# Editing a nanobody against a DUF2787 family protein

Our target is a DUF2787 family protein from Vibrionaceae: MTPQLLHPPHLNIAPELSSVLTRQLHRADHITTKLAISFNHQDYFHTRLGPHPTEIQLERKPKDNLWHLCLIASFAYEDPTSSNLDVELLFDSIKKQFYQPDIGYCEIEQPKVQLLFQAWQSAFISLLNNHQFDEINLTIIKYHIDTTDHALCIKP

Our starting nanobody, numbered sequentially along its chain, is: QVQLVESGGGSAQPGGSLRLSCAVSGSIYFIDNLGWFRQAPGKQRELVARISKFEGKINYADSVKGRFTISRDNGWNTVYLQSNSLKPEDSAVYYCNVRALSDSPYRMQDYWGQGTQVTVSS

In silico complex, binder last:
């Protein structure tokens, strides 16, 4: 089953980003219905320099190949000496909200948020193209298991 | 939401061992740190051991180095504390902790278990 990304109506996802996400979605097994893709630069966690960790979460209906964007978040340490990583910015496609610590919550459709998303996306794609993320991980958030199928697999 | 449930506490003799376990459940999307704290009567809660997911580092309090070992399962659903060579001063309530992003709010937060009592007889 070939995964496909359904673009949200309130965020203009560039073809380059859509292609990257779709390639990562091929790594999911058929029972996975929600996952997170984490993009990391390992030196950032030691030096506080370089690309910030980014997470993109996607979901689908059971037995479906059409994935929906749930959220995009980037993270940063609060200061160079802090051991605490926190949300830097967050685009919630489901609730149609944007969050940033300095601003708080606002509607994702606001023109300033849309401009910020496009600027963020361009920078993120540049980081991807220059291989600035050295670790890309999938974390499974939800599964769907058909209990009828499970019973049929039981043998003495 | 996010729930942490400790187990494995109890009584031990000096020089004995206990293995604490913490089951982590709920909507956890992004983990920064996972670990153990403890609080003795009349004292402040103190770090015992912590695993940083992305730094890949383990930190121990000086008082437990060489005696305690923190570990976790591959899925980050369970964290363990193997507590060896126990001393009376290790007596405390031990709390599991995770710093994580959940589905609400959009901030990294600390989540805590209910605590499990460890008592080392004098």
């Amino acid at each position: 089953m070939t995964p496909q990304l359904l673009h949200p109506p309130h965020l203009n996802i560039a073809p380059e980003l859509s292609s990257v996400l779709t390639r990562q979605l091929h790594r999911a097994d058929h029972i996975t219905t929600k996952l997170a893709i984490s993009f990391n630069h390992q030196d950032y966690f030691h030096t506080r320099l370089g690309p910030h960790p980014t997470e993109i979460q996607l979901e689908r209906k059971p037995k479906d190949n059409l994935w929906h964007l749930c959220l995009i978040a980037s993270f940063a340490y609060e200061d160079p000496t802090s051991s605490n990583l926190d949300v830097e910015l967050l685009f919630d496609s489901i609730k149609k909200q944007f969050y940033q610590p300095d601003i708080g919550y606002c509607e994702i459709e606001q023109p300033k948020v849309q401009l910020l998303f496009q600027a963020w996306q361009s920078a993120f794609i540049s980081l991807l193209n220059n291989h600035q993320f050295d670790e890309i991980n999938l974390t499974i958030i939800k599964y769907h298991i058909d209990t009828t199928d499970h019973a049929l697999c039981i043998k003495p | 939401q996010v729930q942490l449930v400790e187990s494995g506490g109890g009584s031990a003799q000096p020089g004995g061992s206990l293995r604490l376990s913490c089951a982590v459940s709920g909507s956890i999307y992004f983990i920064d740190n996972l670990g153990w704290f403890r609080q003795a009567p009349g004292k402040q809660r103190e770090l015992v051991a912590r695993i940083s997911k992305f730094e890949g580092k383990i930190n121990y309090a000086d008082s437990v180095k060489g005696r305690f070992t923190i570990s976790r399962d591959n899925g980050w659903n369970t964290v363990y504390l193997q507590s060896n060579s126990l001393k009376p001063e290790d007596s405390a309530v031990y709390y599991c902790n995770v710093r994580a992003l959940s589905d609400s709010p959009y901030r990294m937060q600390d989540y805590w278990g209910q605590g499990t009592q460890v008592t080392v007889s004098s």

Every structure and binding effect we discuss is computed, and none is measured.

## Step 1: Y29W, D32I, R107T

We begin with Y29W, D32I and R107T, and predicted binding is weaker. In CDR1, residue 29 moves from target Q57 to L71, while I32 reaches target F75 as well as L85. In CDR3, threonine gives up the arginine's salt bridge to target D86, and binder M108 loses its backbone hydrogen bond to that same aspartate. Those losses may outweigh the added nonpolar contact, though we cannot blame any single edit. The starting design remains our parent sequence, the one we build on.

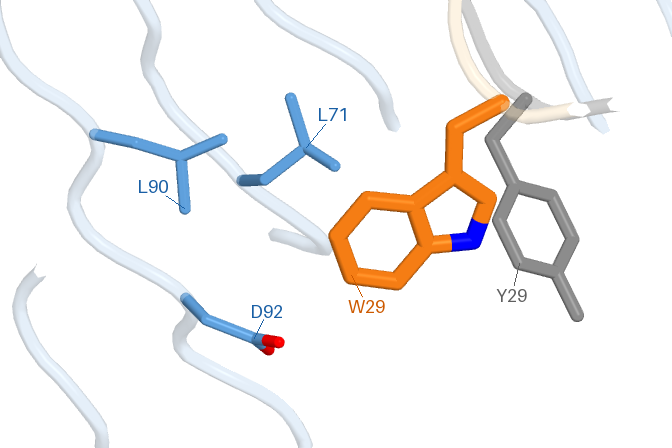
Y29W near target L71, L90 and D92, with the old binder laid onto the new pose, the old side chain gray, the new one orange and target residues blue. Here and below, any dashes link polar atoms that lie close in one sampled model; a bond that most other predictions lack is treated as absent in the text.

## Step 2: Y29F

Y29F leaves predicted binding about the same. Residue 29 now leans on target L71 and hydrogen-bonds through its backbone to Q57, which the tyrosine rested against. The hydroxyl seems dispensable, and we keep the parent sequence.

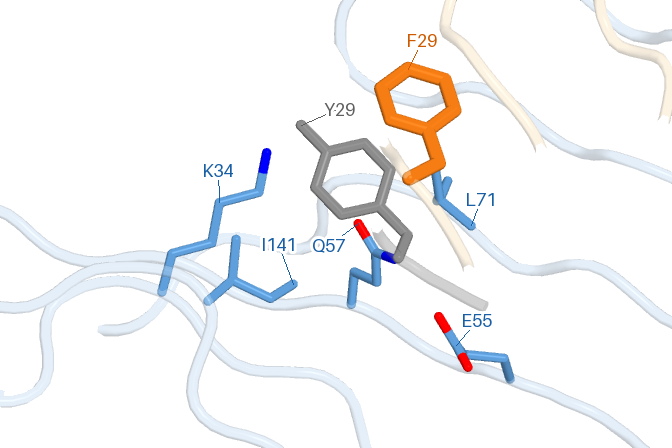
Y29F with target E55, Q57 and L71.

## Step 3: D32E

D32E is predicted to be harmless, but no improvement. The longer acid still touches target L85 and adds a hydrogen bond to its backbone. Binder F54 gains contacts with target Q42 and P53, while binder E55 loses its hydrogen bond to target Y77. These changes may cancel, and the edit is not kept.

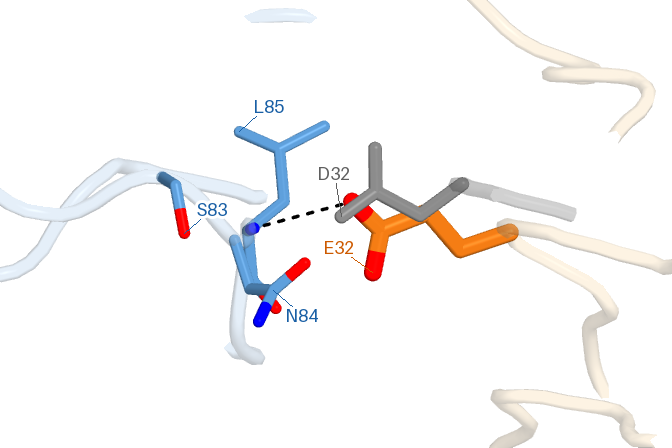
D32E beside target S83, N84 and L85.

## Step 4: L101Y

With L101Y, the nanobody is expected to be a stronger binder. This CDR3 leucine lay against target F75 and V87; tyrosine keeps V87 and hydrogen-bonds to target Y105. Binder F30 also spreads onto target V87 and L90, although binder Y106 loses its contact with L90 and its hydrogen bond to target D92. The gain may come from the new polar contact, the rearranged packing, or both. This becomes the parent sequence.

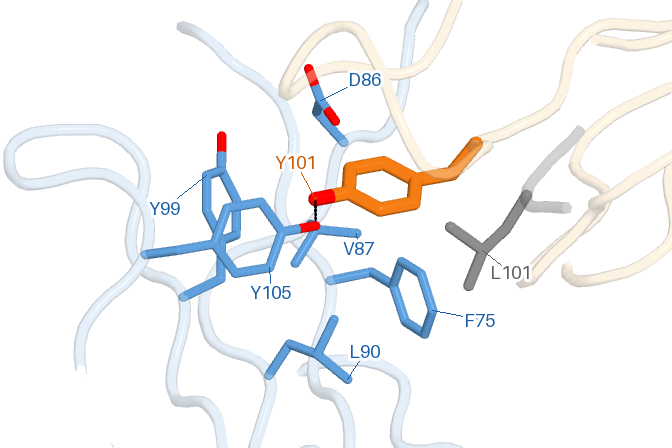
L101Y among target F75, V87, L90 and Y105.

## Step 5: F30S, E55Y, R107G

Now take F30S, E55Y and R107G: predicted binding is far weaker. Binder F30 sat in a hydrophobic patch that includes target L71, A73, F75, V87 and L90. Binder E55 touched target F45, and R107 only grazed target D86 and Y99. The variant cannot be placed reliably, so we have no new contacts to read. A small, polar serine would plausibly cover that patch poorly, but the other edits may contribute. We discard them all.

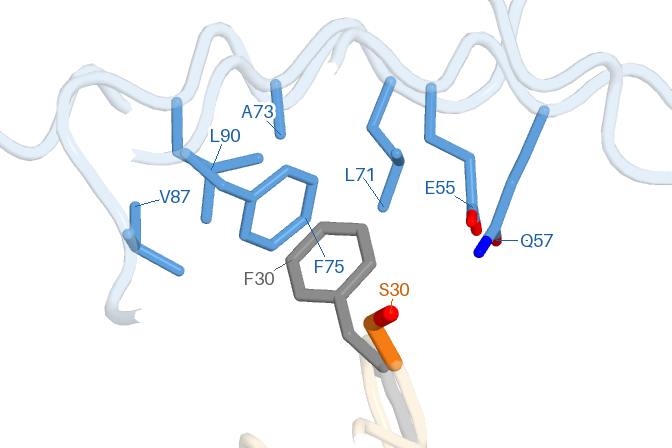
F30S, with the variant laid onto the earlier design's pose, near target L71, A73, F75, V87 and L90.

## Step 6: D32T, N33R, Y101L

Together, D32T, N33R and Y101L make little difference to predicted binding. In CDR1, T32 meets target F75, where aspartate only brushed L85, and the previously idle position 33 hydrogen-bonds to target N84 and the S83 backbone. Meanwhile, residue 101 loses its hydrogen bond to target Y105, and binder R99 and M108 lose theirs to target L85 and D86. Gains and losses appear to balance, and the parent sequence stands.

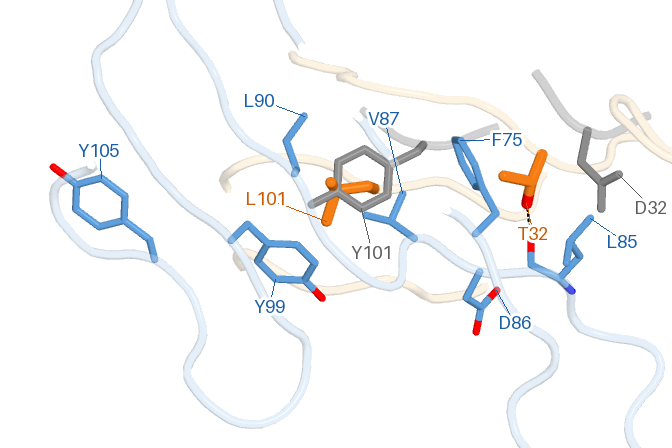
Y101L and D32T with target F75, L85, V87, Y99 and Y105.

## Step 7: Y29N, R99M, Y106L

The combination of Y29N, R99M and Y106L is predicted to be very harmful. No trustworthy pose emerges, so consider what we remove. Binder Y29 lay on target L71 and L90 and hydrogen-bonded to D92 and K95. Binder R99 bonded to the target's L85 backbone, and Y106 rested against target Y99 and Y105. Losing these aromatic rings along with arginine's hydrogen-bond donors may be too much at once. None of the edits goes forward.

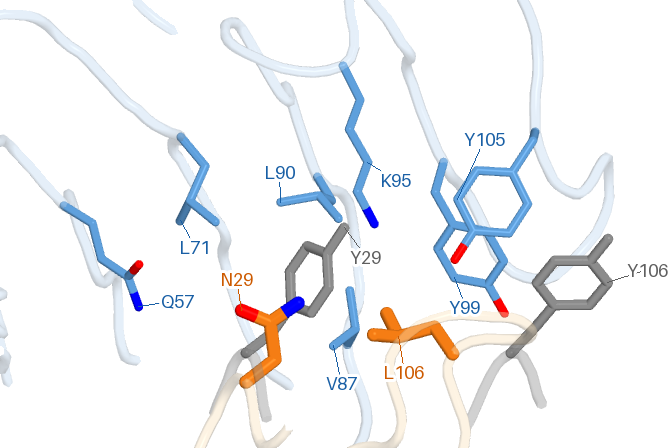
Y29N and Y106L with target Q57, L71, L90, Y99 and Y105.

## Step 8: D32V

D32V alone gives weaker predicted binding. Aspartate made a glancing contact with target L85, and valine finds no consistent partner. Binder R99 loses its hold on target N84 and the L85 backbone, and new contacts from binder Y101 and P105 apparently do not compensate. The cost may therefore be indirect, through a shift in CDR3. We stay with the parent sequence.

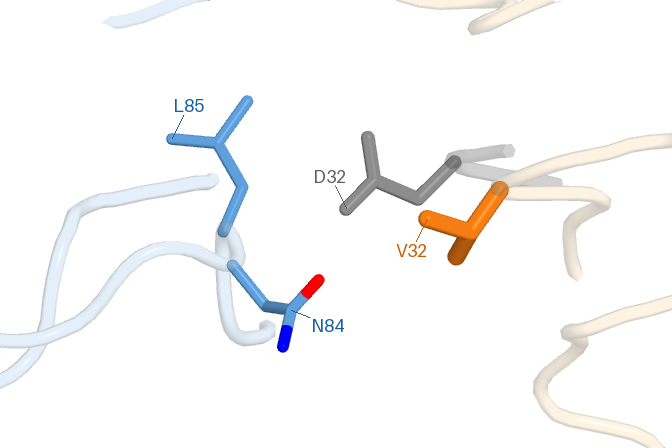
D32V near target N84 and L85.

## Step 9: F30Y

The F30Y variant is expected to be a much weaker binder. We add only a hydroxyl, yet the nanobody no longer has a dependable modelled position. The phenylalanine was surrounded mostly by nonpolar target residues, including L71, F75 and V87. Probably the hydroxyl either crowds this site or is buried without a hydrogen-bond partner. We drop the edit.

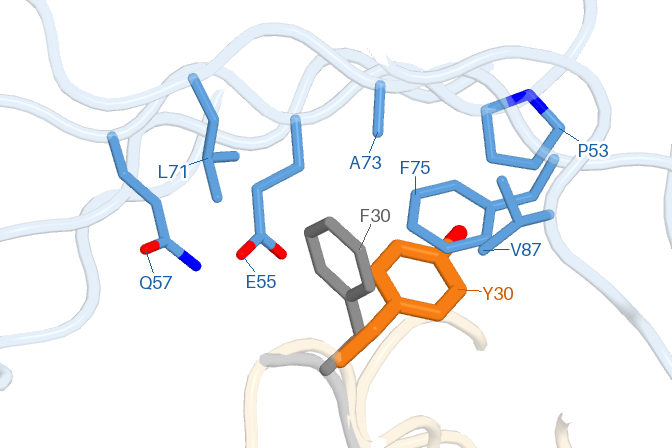
F30Y, with the variant laid onto the earlier design's pose, near target E55, L71, A73, F75 and V87.

## Step 10: Y29L, F30I, D32T

Next come Y29L, F30I and D32T, and predicted binding is stronger. L29 keeps the backbone hydrogen bond to target Q57 but sheds the tyrosine's other contacts. I30 covers less of the patch, retaining target L71 and F75, and T32 joins it on F75. Elsewhere, binder R50 bonds to target N84, and F54 settles against target S38 and E55. Smaller CDR1 side chains may let the neighbouring loop seat better, though the credit belongs to the set. We adopt it as the parent sequence.

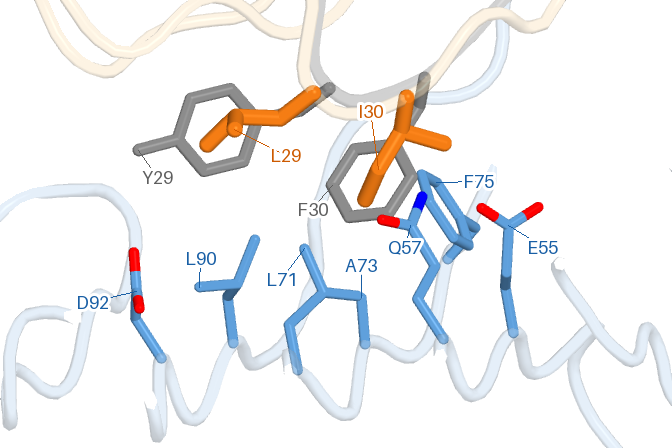
F30I and Y29L with target Q57, L71, F75 and L90.

## Step 11: Y101L

Reverting with Y101L is predicted to be harmless. Leucine keeps target V87 and Y99 and lets go of L90. Recall that tyrosine was favoured in step 4, where it hydrogen-bonded to target Y105. In this parent sequence it makes only packing contacts, which may be why leucine can stand in. With no gain, Y101 stays.

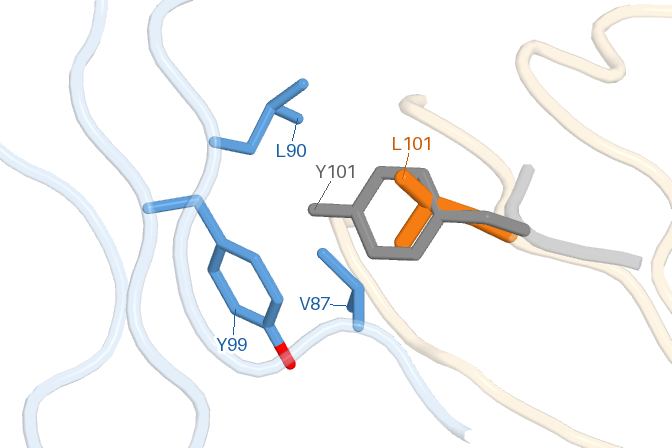
Y101L against target V87, L90 and Y99.

## Step 12: N33R, K53R, P105T

Predicted binding weakens with N33R, K53R and P105T. R33 gains a hydrogen bond to target N84 as binder R50 loses its own. In CDR2, R53 preserves the lysine's salt bridge to target E55, while binder residue 105 has no lasting contact before or after. Binder F54 loses a backbone bond to target N40, but other contacts appear, so the interface offers no clear explanation. The parent sequence is unchanged.

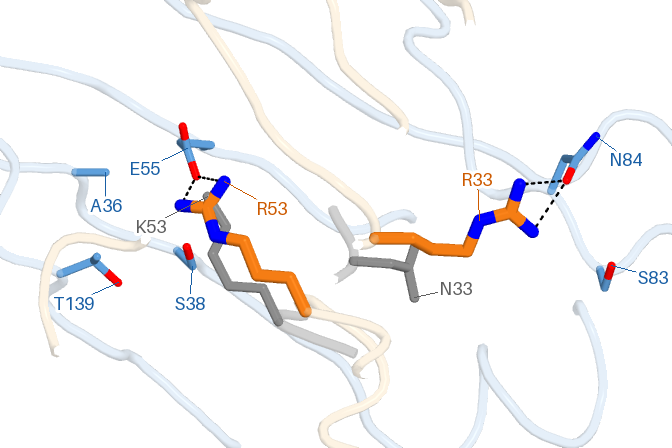
K53R and N33R with target S38, E55, S83 and N84.

## Step 13: N33R, Y101L, Q109E

As a group, N33R, Y101L and Q109E are predicted to be helpful. R33 again takes over from binder R50 at target N84, L101 rests on target V87 and L90 but leaves Y99, and residue 109 stays off the interface. Binder D103 also comes near target D92, a pairing of like charges that is normally unfavourable. The contacts do not really explain the gain, and N33R was also present in steps 6 and 12, so we cannot single it out. The whole group enters the parent sequence.

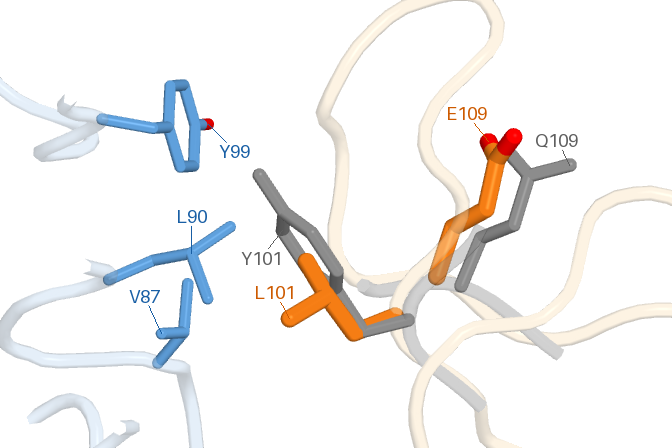
Y101L and Q109E, shown with target V87, L90 and Y99.

## Step 14: K53R, I58T, P105T

With K53R, I58T and P105T, we expect a weaker binder. The salt bridge from residue 53 to target E55 survives, residue 58 has no stable contact either way, and T105 merely skims target Y105. K53R and P105T also appeared together in step 12. Perhaps removing proline loosens CDR3, or arginine fits less well than lysine, but neither is tested alone. We set these edits aside.

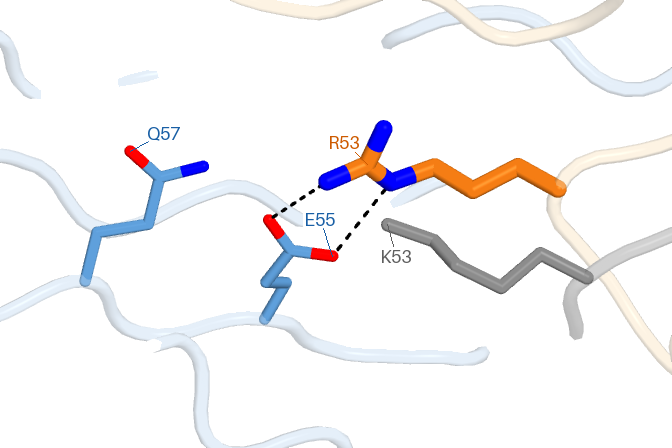
K53R beside target E55 and Q57.

## Step 15: E55Y

E55Y in the binder's CDR2 makes predicted binding far weaker. Tyrosine keeps the glutamate's contact with target F45 and even adds packing and a hydrogen bond with H46, so the contacts do not account for the result. Lost charge or added bulk might. The edit is rejected, and we now see that it could have contributed in step 5.

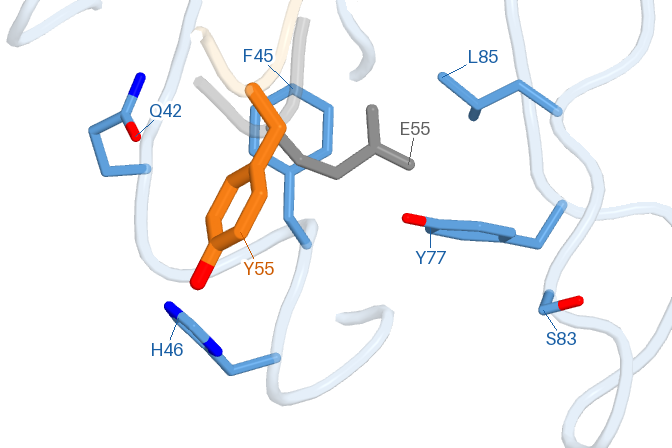
Binder E55Y near target F45, H46 and Y77.

## The resulting design and what this target wants

Our best design comes from step 13. It carries Y29L, F30I, D32T, N33R and Q109E, and is expected to be a far stronger binder than the start, with a confidently modelled interface.

Its sequence is: QVQLVESGGGSAQPGGSLRLSCAVSGSILIITRLGWFRQAPGKQRELVARISKFEGKINYADSVKGRFTISRDNGWNTVYLQSNSLKPEDSAVYYCNVRALSDSPYRMEDYWGQGTQVTVSS

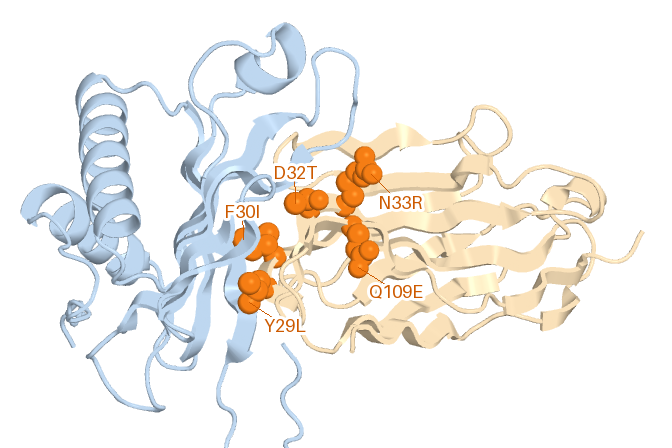
The whole final complex, with the target pale blue, the binder pale orange and side chains that differ from the start as orange spheres.

The predictions favour nonpolar cover for target L71, F75, V87 and L90. Binder L29, I30, T32 and M108 supply it, with leucine or tyrosine at 101 depending on context. The binder's aromatic F54 spreads across target F45, P53, F75 and L85, while its Y106 lies against target L90, Y99 and Y105 and hydrogen-bonds to D92.

Around that core, the favoured design uses charged side chains. Binder K53 pairs with target E55, R99 with target E78 and the L85 backbone, D103 with target K95, and R33 with target N84.

The predictions argue against tyrosine at binder positions 30 or 55 and valine at 32, each tested alone. Less directly, they discourage combining K53R with P105T, and replacing R99, Y106 or R107, which were edited only in groups.